# Tuning a minibinder against a DUF4806 domain-containing protein

The surface this minibinder covers is mostly one face of a helix, where hydrophobic side chains sit among lysines and arginine, with a polar patch on another helix alongside. It belongs to a DUF4806 domain-containing protein from the aphid tribe Macrosiphini.

Target sequence: MMLDKIFNQLNNQTNSNGDSHSLNHYDIPHITNANDLNEWEDTIKDSSYLSKIAQQLSLMGGHSISETVRKLMQRLFSDTFLVDYSFIGFKGKKTFSNLRSCDLIKLAVRKVPLFQNASDNEIEKPLKSFMAQASARLKFKTKVIPSTNSENTDSEKDL

The 63-residue starting binder: SKEEAEEIYNLILAGIQYLRDAVDEGQPIAYIELVAKVIVKNSKDFVKALEEVEEEEEEEEGN

Co-folded model of the target and the binder:
């Protein structure tokens, strides 16, 4: 009740109710491959558009910077995409920190009023951790989400 | 091995993330239970991997 009132006021600081309740509805993709990424990165090169997308994403804000970063990364990227990336490109991986998408994450976190003063380190730490865990999440997924009924016939016995 | 133990540790962390998300999203109880069971199995595997590391350290120490 009280939290809902506060969040409504914060979400309304750009607009009031109605069509602007969730701001403009921009189509935000789920990036699963390099082609998806390239198209998205071109789309968000424009700083005005980047800012508007960040505002829409900020509505996903959680209880903490860490929770917010996790929600944003899950919304934007598949783990099959993320396994090829690290924040600065260690171990032959592609670099995430130079992407506009990295700027988008930071801006979206800072557009959550509770986190407007978040430092780069406070945002980057959970972001690095989330990326480093992508492989483990894919492996865990094979145990809990059937990819197909018959492709891994022996998986039940491993549980 | 230490590598195997670290890998299983990371699976446990991933499982906790899946569990948190499943609860927050209101996923079916059957799915939440499945996630929890996999975490239990990973934890048992972790204990076994740690026991292997202890044996390796004793052998490397030479006494």
């Amino acid at each position: 009740m009280m939290l809902d009132k506060i969040f409504n006021q914060l979400n309304n600081q750009t607009n009031s109710n109605g069509d602007s309740h969730s701001l403009n509805h921009y189509d935000i993709p789920h990036i699963t491959n390099a082609n998806d990424l390239n198209e998205w990165e071109d789309t968000i090169k424009d700083s005005s558009y980047l800012s508007k997308i960040a505002q829409q994403l900020s509505l996903m804000g959680g209880h903490s910077i860490s929770e917010t970063v996790r929600k944003l990364m899950q919304r934007l990227f598949s783990d099959t995409f993320l396994v090829d990336y690290s924040f600065i490109g260690f171990k032959g991986k592609k670099t995430f920190s130079n992407l506009r998408s990295c700027d988008l994450i930071k801006l979206a976190v800072r557009k959550v009023p509770l986190f407007q003063n978040a430092s780069d380190n406070e945002i980057e730490k959970p972001l690095k951790s989330f990326m480093a865990q992508a492989s483990a999440r894919l492996k865990f997924k094979t145990k809990v989400i059937p990819s197909t009924n018959s492709e891994n016939t022996d998986s039940e016995k491993d549980l | 091995s230490k590598e195997e133990a670290e890998e299983i540790y990371n699976l446990i962390l991933a499982g906790i993330q899946y569990l948190r998300d499943a609860v927050d999203e209101g996923q079916p109880i059957a799915y939440i239970e499945l996630v929890a069971k996999v975490i239990v199995k990973n934890s048992k595997d972790f204990v076994k991997a740690l026991e292997e590391v202890e044996e390796e350290e004793e052998e490397e120490e030479g006494n």

The binder's first helix runs along target residues Q133 to V144 and reaches R70 and Q74, while its second meets F140, K143 and V144. All structures and binding outcomes here are computational estimates, with no measurement behind them. Each variant mutates the working design, meaning the best binder so far.

## L13V/A14L/L34I

Binder L13 rests against target Q133, A14 against A136 and R137, and L34 against V144. The result is a large predicted loss, with no reliable placement of the binder. Leucine may be too bulky for alanine's close fit, though the other mutations could contribute.

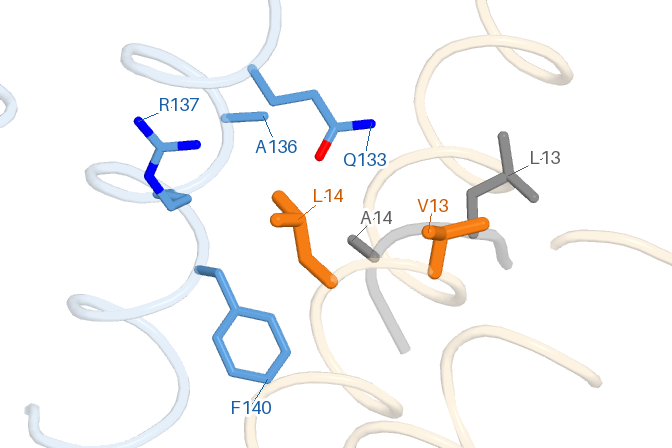
A14L and L13V beside target Q133, A136, R137 and F140, with old side chains gray, new ones orange and target residues blue. Each close-up shows one of several predicted models, with close polar atoms joined by dashes; the discussion ignores those that don't recur across predictions.

## N10S/L11V/D21Y/V38A

Binder N10 and D21 hydrogen-bond to target Q133 and Q74, while L11 and V38 flank target F140. This variant comes out far behind in the prediction, without a dependable pose. Three side chains shrink, plausibly leaving the target helix poorly covered.

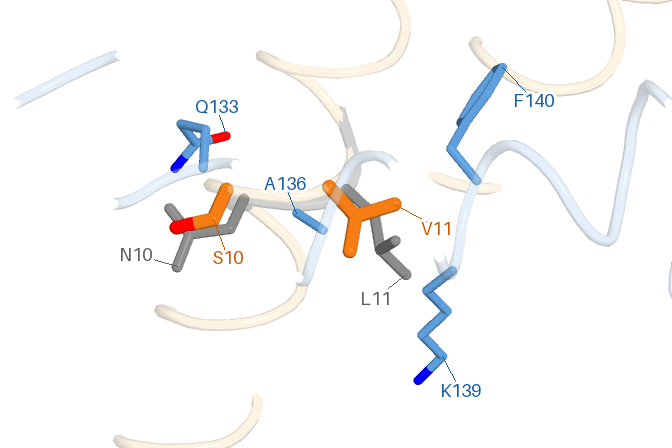
L11V and N10S, overlaid on the earlier pose, near target Q133, A136, K139 and F140.

## Q17D/D24E/L34I/V38P

Binder Q17 touches target R70, and D24 lies near the similarly charged target E67. On the binder's second helix, L34 and V38 both meet target V144. The predicted effect is strongly negative, and the binding geometry is unresolved. Proline lacks the backbone hydrogen that helices use for bonding, making it a reasonable suspect.

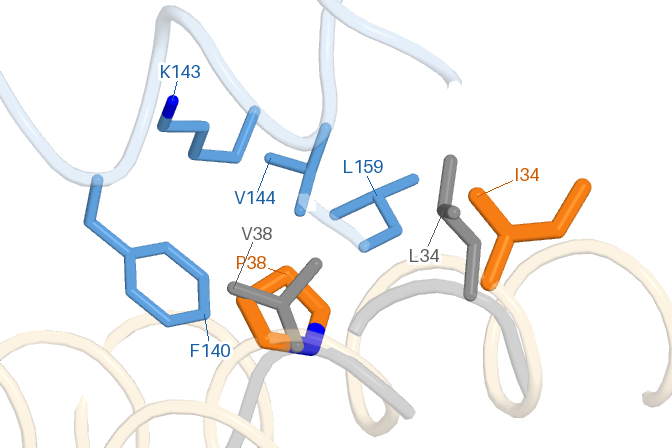
V38P and L34I, overlaid on the earlier pose, near target F140, K143 and V144.

## Y18I/I32L/N42S

Binder Y18 hydrogen-bonds to the backbone of target R137 and lies against R137, F140, K141 and V144. Binder I32 has no steady partner, and N42 grazes target F140. The set is predicted to strengthen binding and becomes the working design.

I18 keeps contact with target R137, F140 and K141 but gives up the hydrogen bond. Binder L32 and S42 make no lasting contacts, and L13 and L34 lose their packing. A smaller hydrophobic residue may suit position 18, but the contacts alone do not explain the gain.

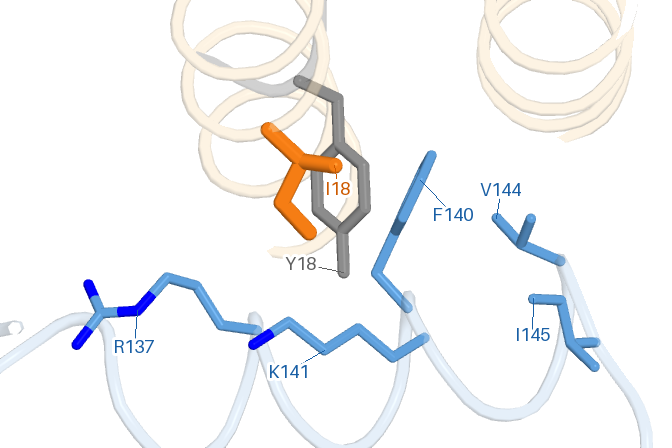
Y18I among target R137, F140, K141 and V144.

## A14L/D21W/E25V

Binder A14 sits against target A136 and R137, while E25 has no regular partner. Binder D21 now forms a salt bridge with target R70 as well as its bond to Q74. The prediction shows a large loss and no trustworthy pose. Crowding at position 14 and removal of the salt bridge are both plausible causes.

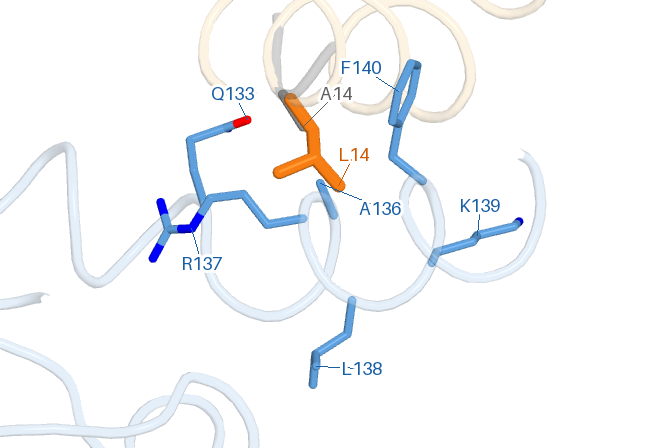
A14L, overlaid on the earlier pose, near target Q133, A136, R137 and F140.

## L11K/I18M/V38Y/K41E

Binder L11, I18 and V38 surround target F140, and K41 touches target E156. These mutations are predicted to weaken binding sharply, leaving the complex ill-defined. Lysine puts a charge into a hydrophobic contact, and E41 might repel target E156, but no single effect can be separated.

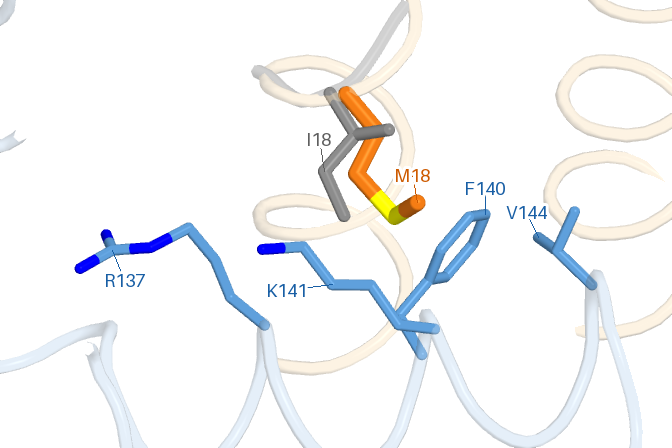
I18M, overlaid on the earlier pose, near target R137, F140, K141 and V144.

## N10Y/L11A/K44R

Binder N10 bonds to target Q133, L11 lies against K139 and F140, and K44 brushes L159. A large predicted loss follows, with no clear docking position. Alanine probably cannot fill the space leucine occupies, and tyrosine may not reproduce asparagine's hydrogen bond.

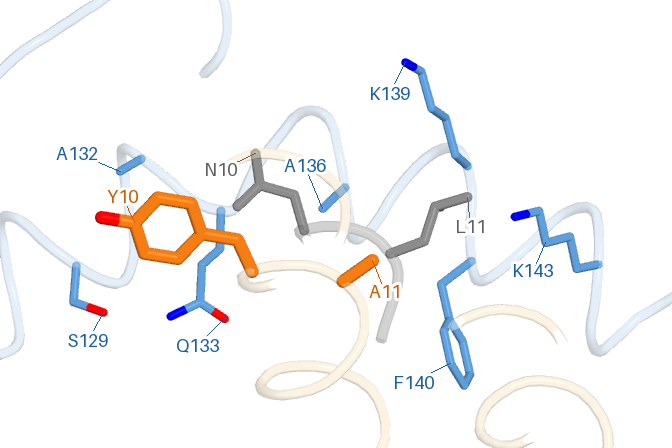
L11A and N10Y beside target Q133, A136, K139 and F140.

## D24Y/V38I/I39L

Binder D24 is near target E67, V38 touches F140, K143 and V144, and I39 touches F140. The variant falls far behind in the prediction.

The binder shifts, with I38 and L39 keeping the same partners. Y24 packs against target K71 and hydrogen-bonds to it, and binder L34 regains target V144. These contacts do not account for the loss, a reminder that added interactions need not make a better interface.

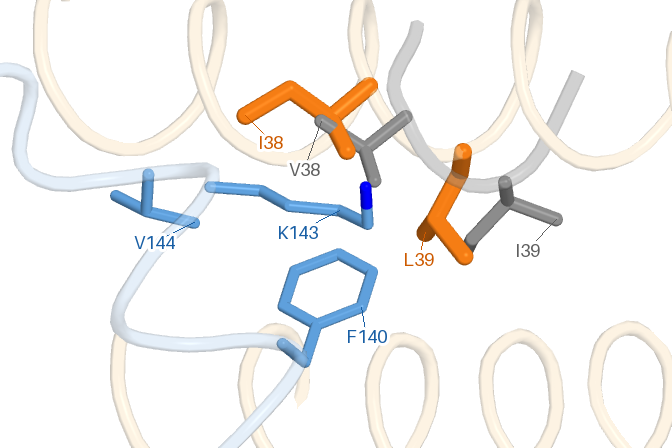
V38I and I39L against target F140, K143 and V144.

## L11Y/R20Y/D21Y/L34Y

Binder L11 meets target K139 and F140, R20 and D21 sit by target R70, and L34 skims V144. The predicted effect is heavily negative, and no convincing pose emerges. Any relief of repulsion between the arginines may be outweighed by the bulky rings and the missing salt bridge.

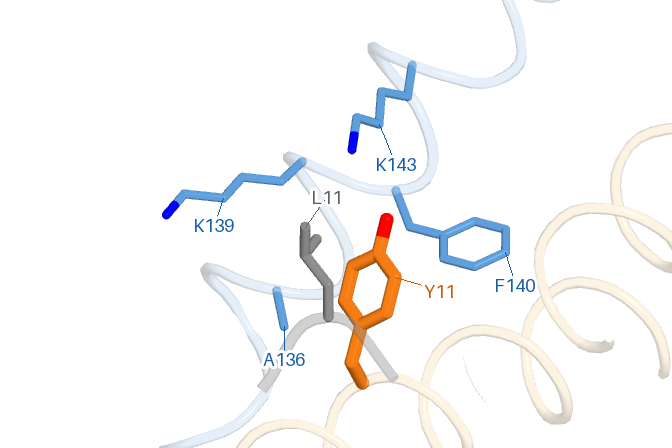
L11Y beside target A136, K139, F140 and K143.

## N10Y/L11K/V38M

Binder N10 supplies a hydrogen bond to target Q133, while L11 and V38 press on target F140. Binding is predicted to weaken greatly, with the binder's position uncertain. A charged lysine seems a poor substitute for leucine beside an aromatic ring, although it is not tested alone.

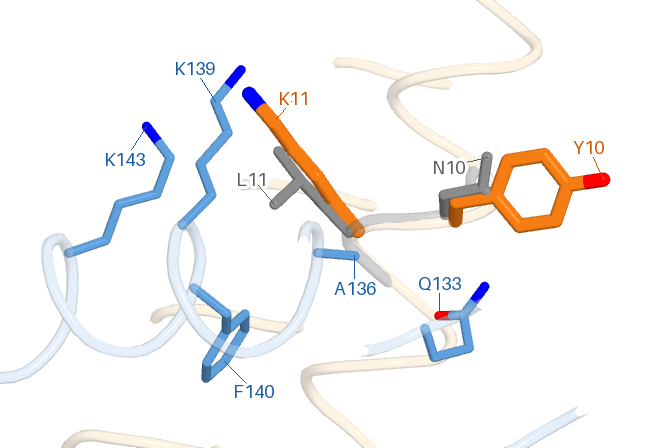
L11K and N10Y, overlaid on the earlier pose, near target Q133, K139 and F140.

## Q17D/I18E/V38F

Binder Q17 touches target R70 and hydrogen-bonds to R137, while I18 and V38 both contact target F140. This gives a large predicted loss and no reliable complex. Acids look attractive beside such a basic surface, but position 18 may need to cover the ring and the nonpolar stems of the target's arginine and lysine.

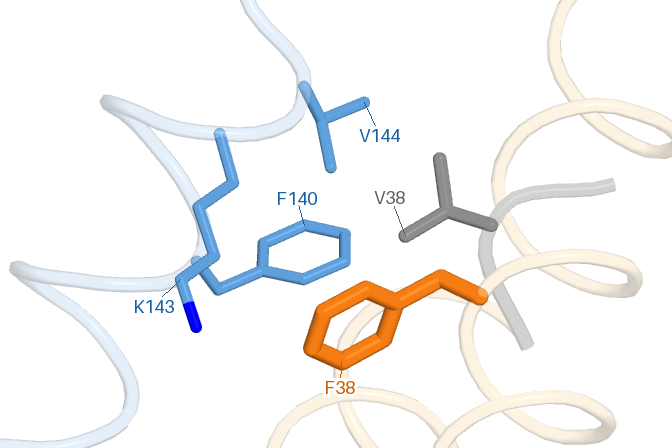
V38F beside target F140, K143 and V144.

## A14T/D24Y/I39V/K41H

Binder A14 nestles against target A136 and R137, D24 lies near E67, I39 meets F140, and K41 meets E156. The prediction puts this variant far behind, without settling on a pose. Branched threonine may crowd position 14, while valine shortens the reach toward target F140.

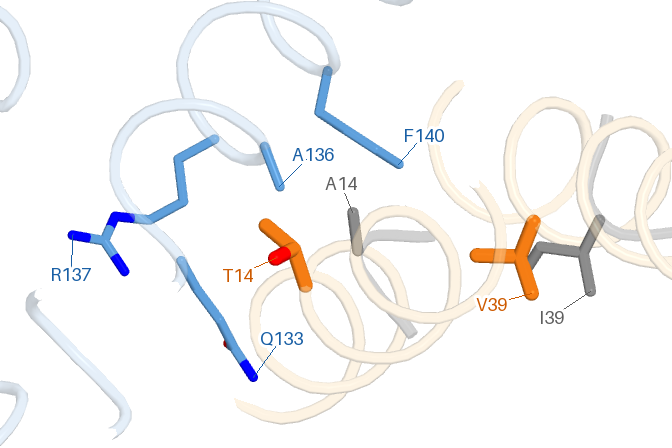
A14T and I39V near target Q133, A136, R137 and F140.

## L11Q/G15M/V35L

Binder L11 and V35 pack against target F140, which G15 only just reaches. The predicted loss is large, and the new contacts cannot be read with confidence. Polar glutamine at position 11 could disrupt the hydrophobic cluster around the ring.

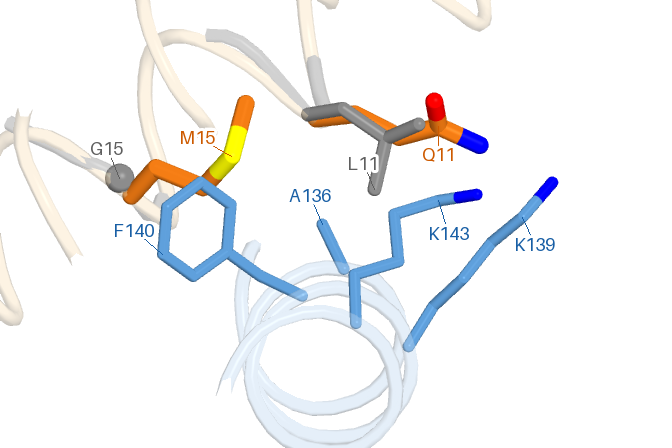
L11Q and G15M, overlaid on the earlier pose, near target A136, K139 and F140.

## G15L/D21E/I39Y

Binder G15 grazes target F140, I39 rests on it, and D21 holds target R70 and Q74. The predicted effect is about neutral, so the working design stays.

The binder adopts a different pose, in which Y39 contacts target F140, E21 only brushes Q74, and L15 has no steady partner. The rearrangement may offset the lost salt bridge, so this says little about whether these residues fit the earlier pose.

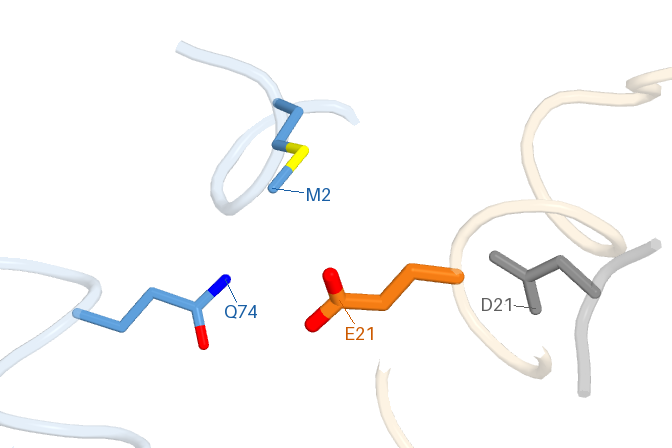
D21E near target M2 and Q74, with the old binder overlaid on the new pose.

## Y31Q/V35I/V38L

Binder Y31, V35 and V38 line the second helix, and all touch target V144. Together the mutations are predicted to weaken binding substantially. I35 keeps its partners, but Q31 scarcely reaches target V144, and L38 retains only F140 and K143. A looser hold on target V144 is a likely explanation.

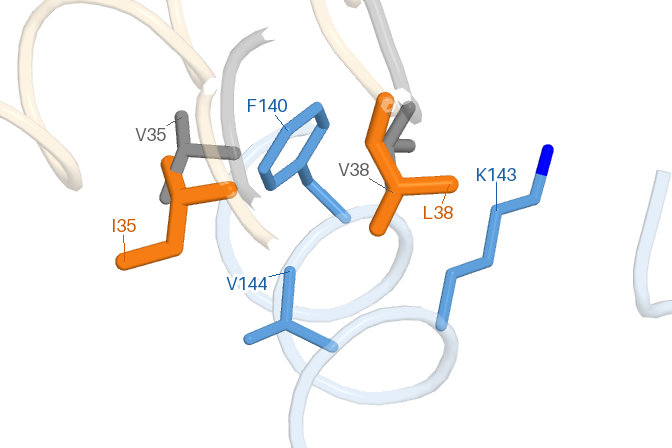
V38L and V35I against target F140, K143 and V144.

## I18M/L32K/L34K/S42T

Binder I18 lies against target R137, F140 and K141, L34 skims V144, and L32 and S42 have no steady contacts. The outcome is a predicted gain, and this variant becomes the working design.

In a shifted pose, K34 packs against target V144 and hydrogen-bonds to its backbone, a job suited to lysine's long stem and amino tip. M18 touches target F140 and K141, T42 grazes F140, and K32 stays free. Binder L11 regains target A136, and R20 no longer sits near target R70. The new bond and reduced repulsion may both help, though no mutation can take sole credit. Since I18M also appears in an earlier losing variant, its companions evidently matter.

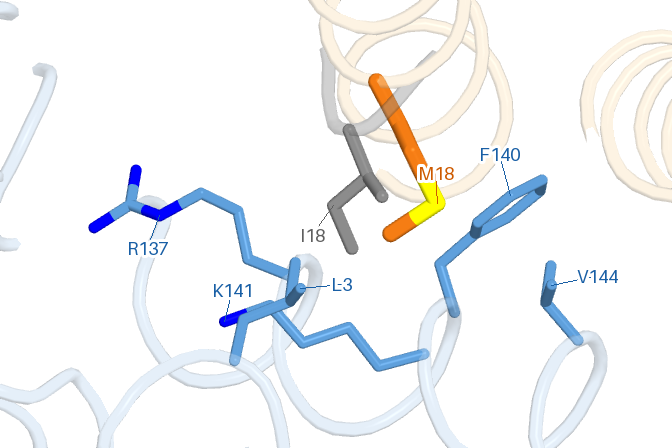
I18M among target R137, F140, K141 and V144.

## Q17D/M18E/V35I/V38P

Binder Q17 touches target R70, M18 meets F140 and K141, and V35 and V38 both contact V144. The predicted effect is strongly negative.

D17 loses its partner and E18 makes only glancing contact. I35 moves onto target F140, and P38 keeps F140 and V144, but binder N10 and K34 lose their hydrogen bonds. A charge at position 18 and a proline in the helix may together loosen both ends of the interface.

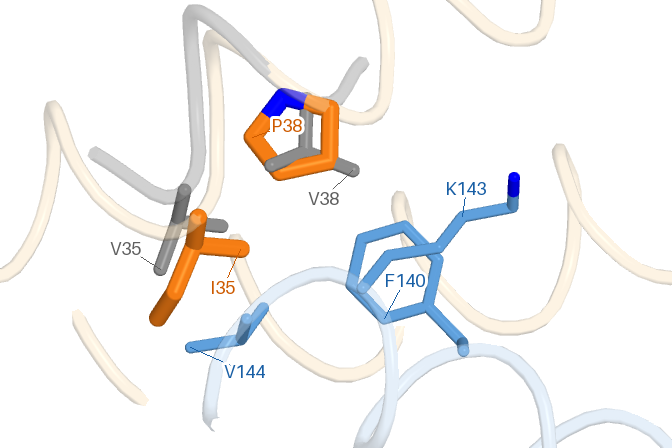
V38P and V35I against target F140, K143 and V144.

## What this target wants from a binder

The best design comes from Y18I/I32L/N42S followed by I18M/L32K/L34K/S42T, a net change of Y18M/I32K/L34K/N42T. It comes out far ahead of the start in the prediction, with a confidently modelled interface.

Final sequence: SKEEAEEIYNLILAGIQMLRDAVDEGQPIAYKEKVAKVIVKTSKDFVKALEEVEEEEEEEEGN

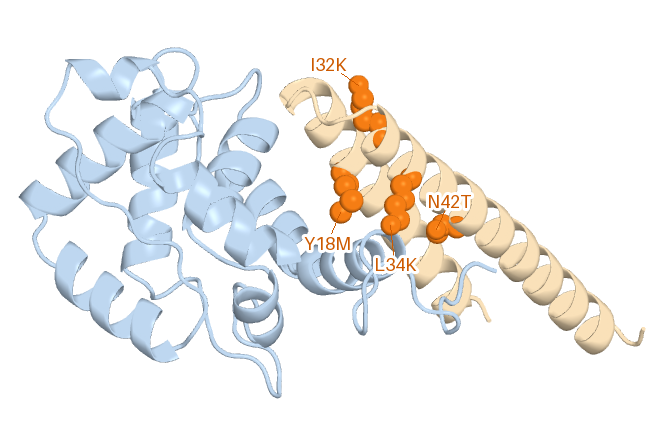
The final complex, with the target pale blue, the binder pale orange and side chains that differ from the start as orange spheres.

The predictions favor hydrophobic cover for target F140 and V144, supplied by binder L11, M18, V35, V38 and I39, with a small A14 against target A136 and R137. Isoleucine and methionine both appear in improved designs at position 18. Polar contacts frame this center: binder N10 bonds to target Q133, Q17 and acidic D21 meet target R70, and K34 reaches the backbone of target V144.

They disfavor variants that replace binder L11 or V38, even conservatively, enlarge A14, put acids at positions 17 and 18, or introduce proline into the second helix. Because every mutation is tested in company, these are patterns across combinations, and each position's own contribution remains an inference.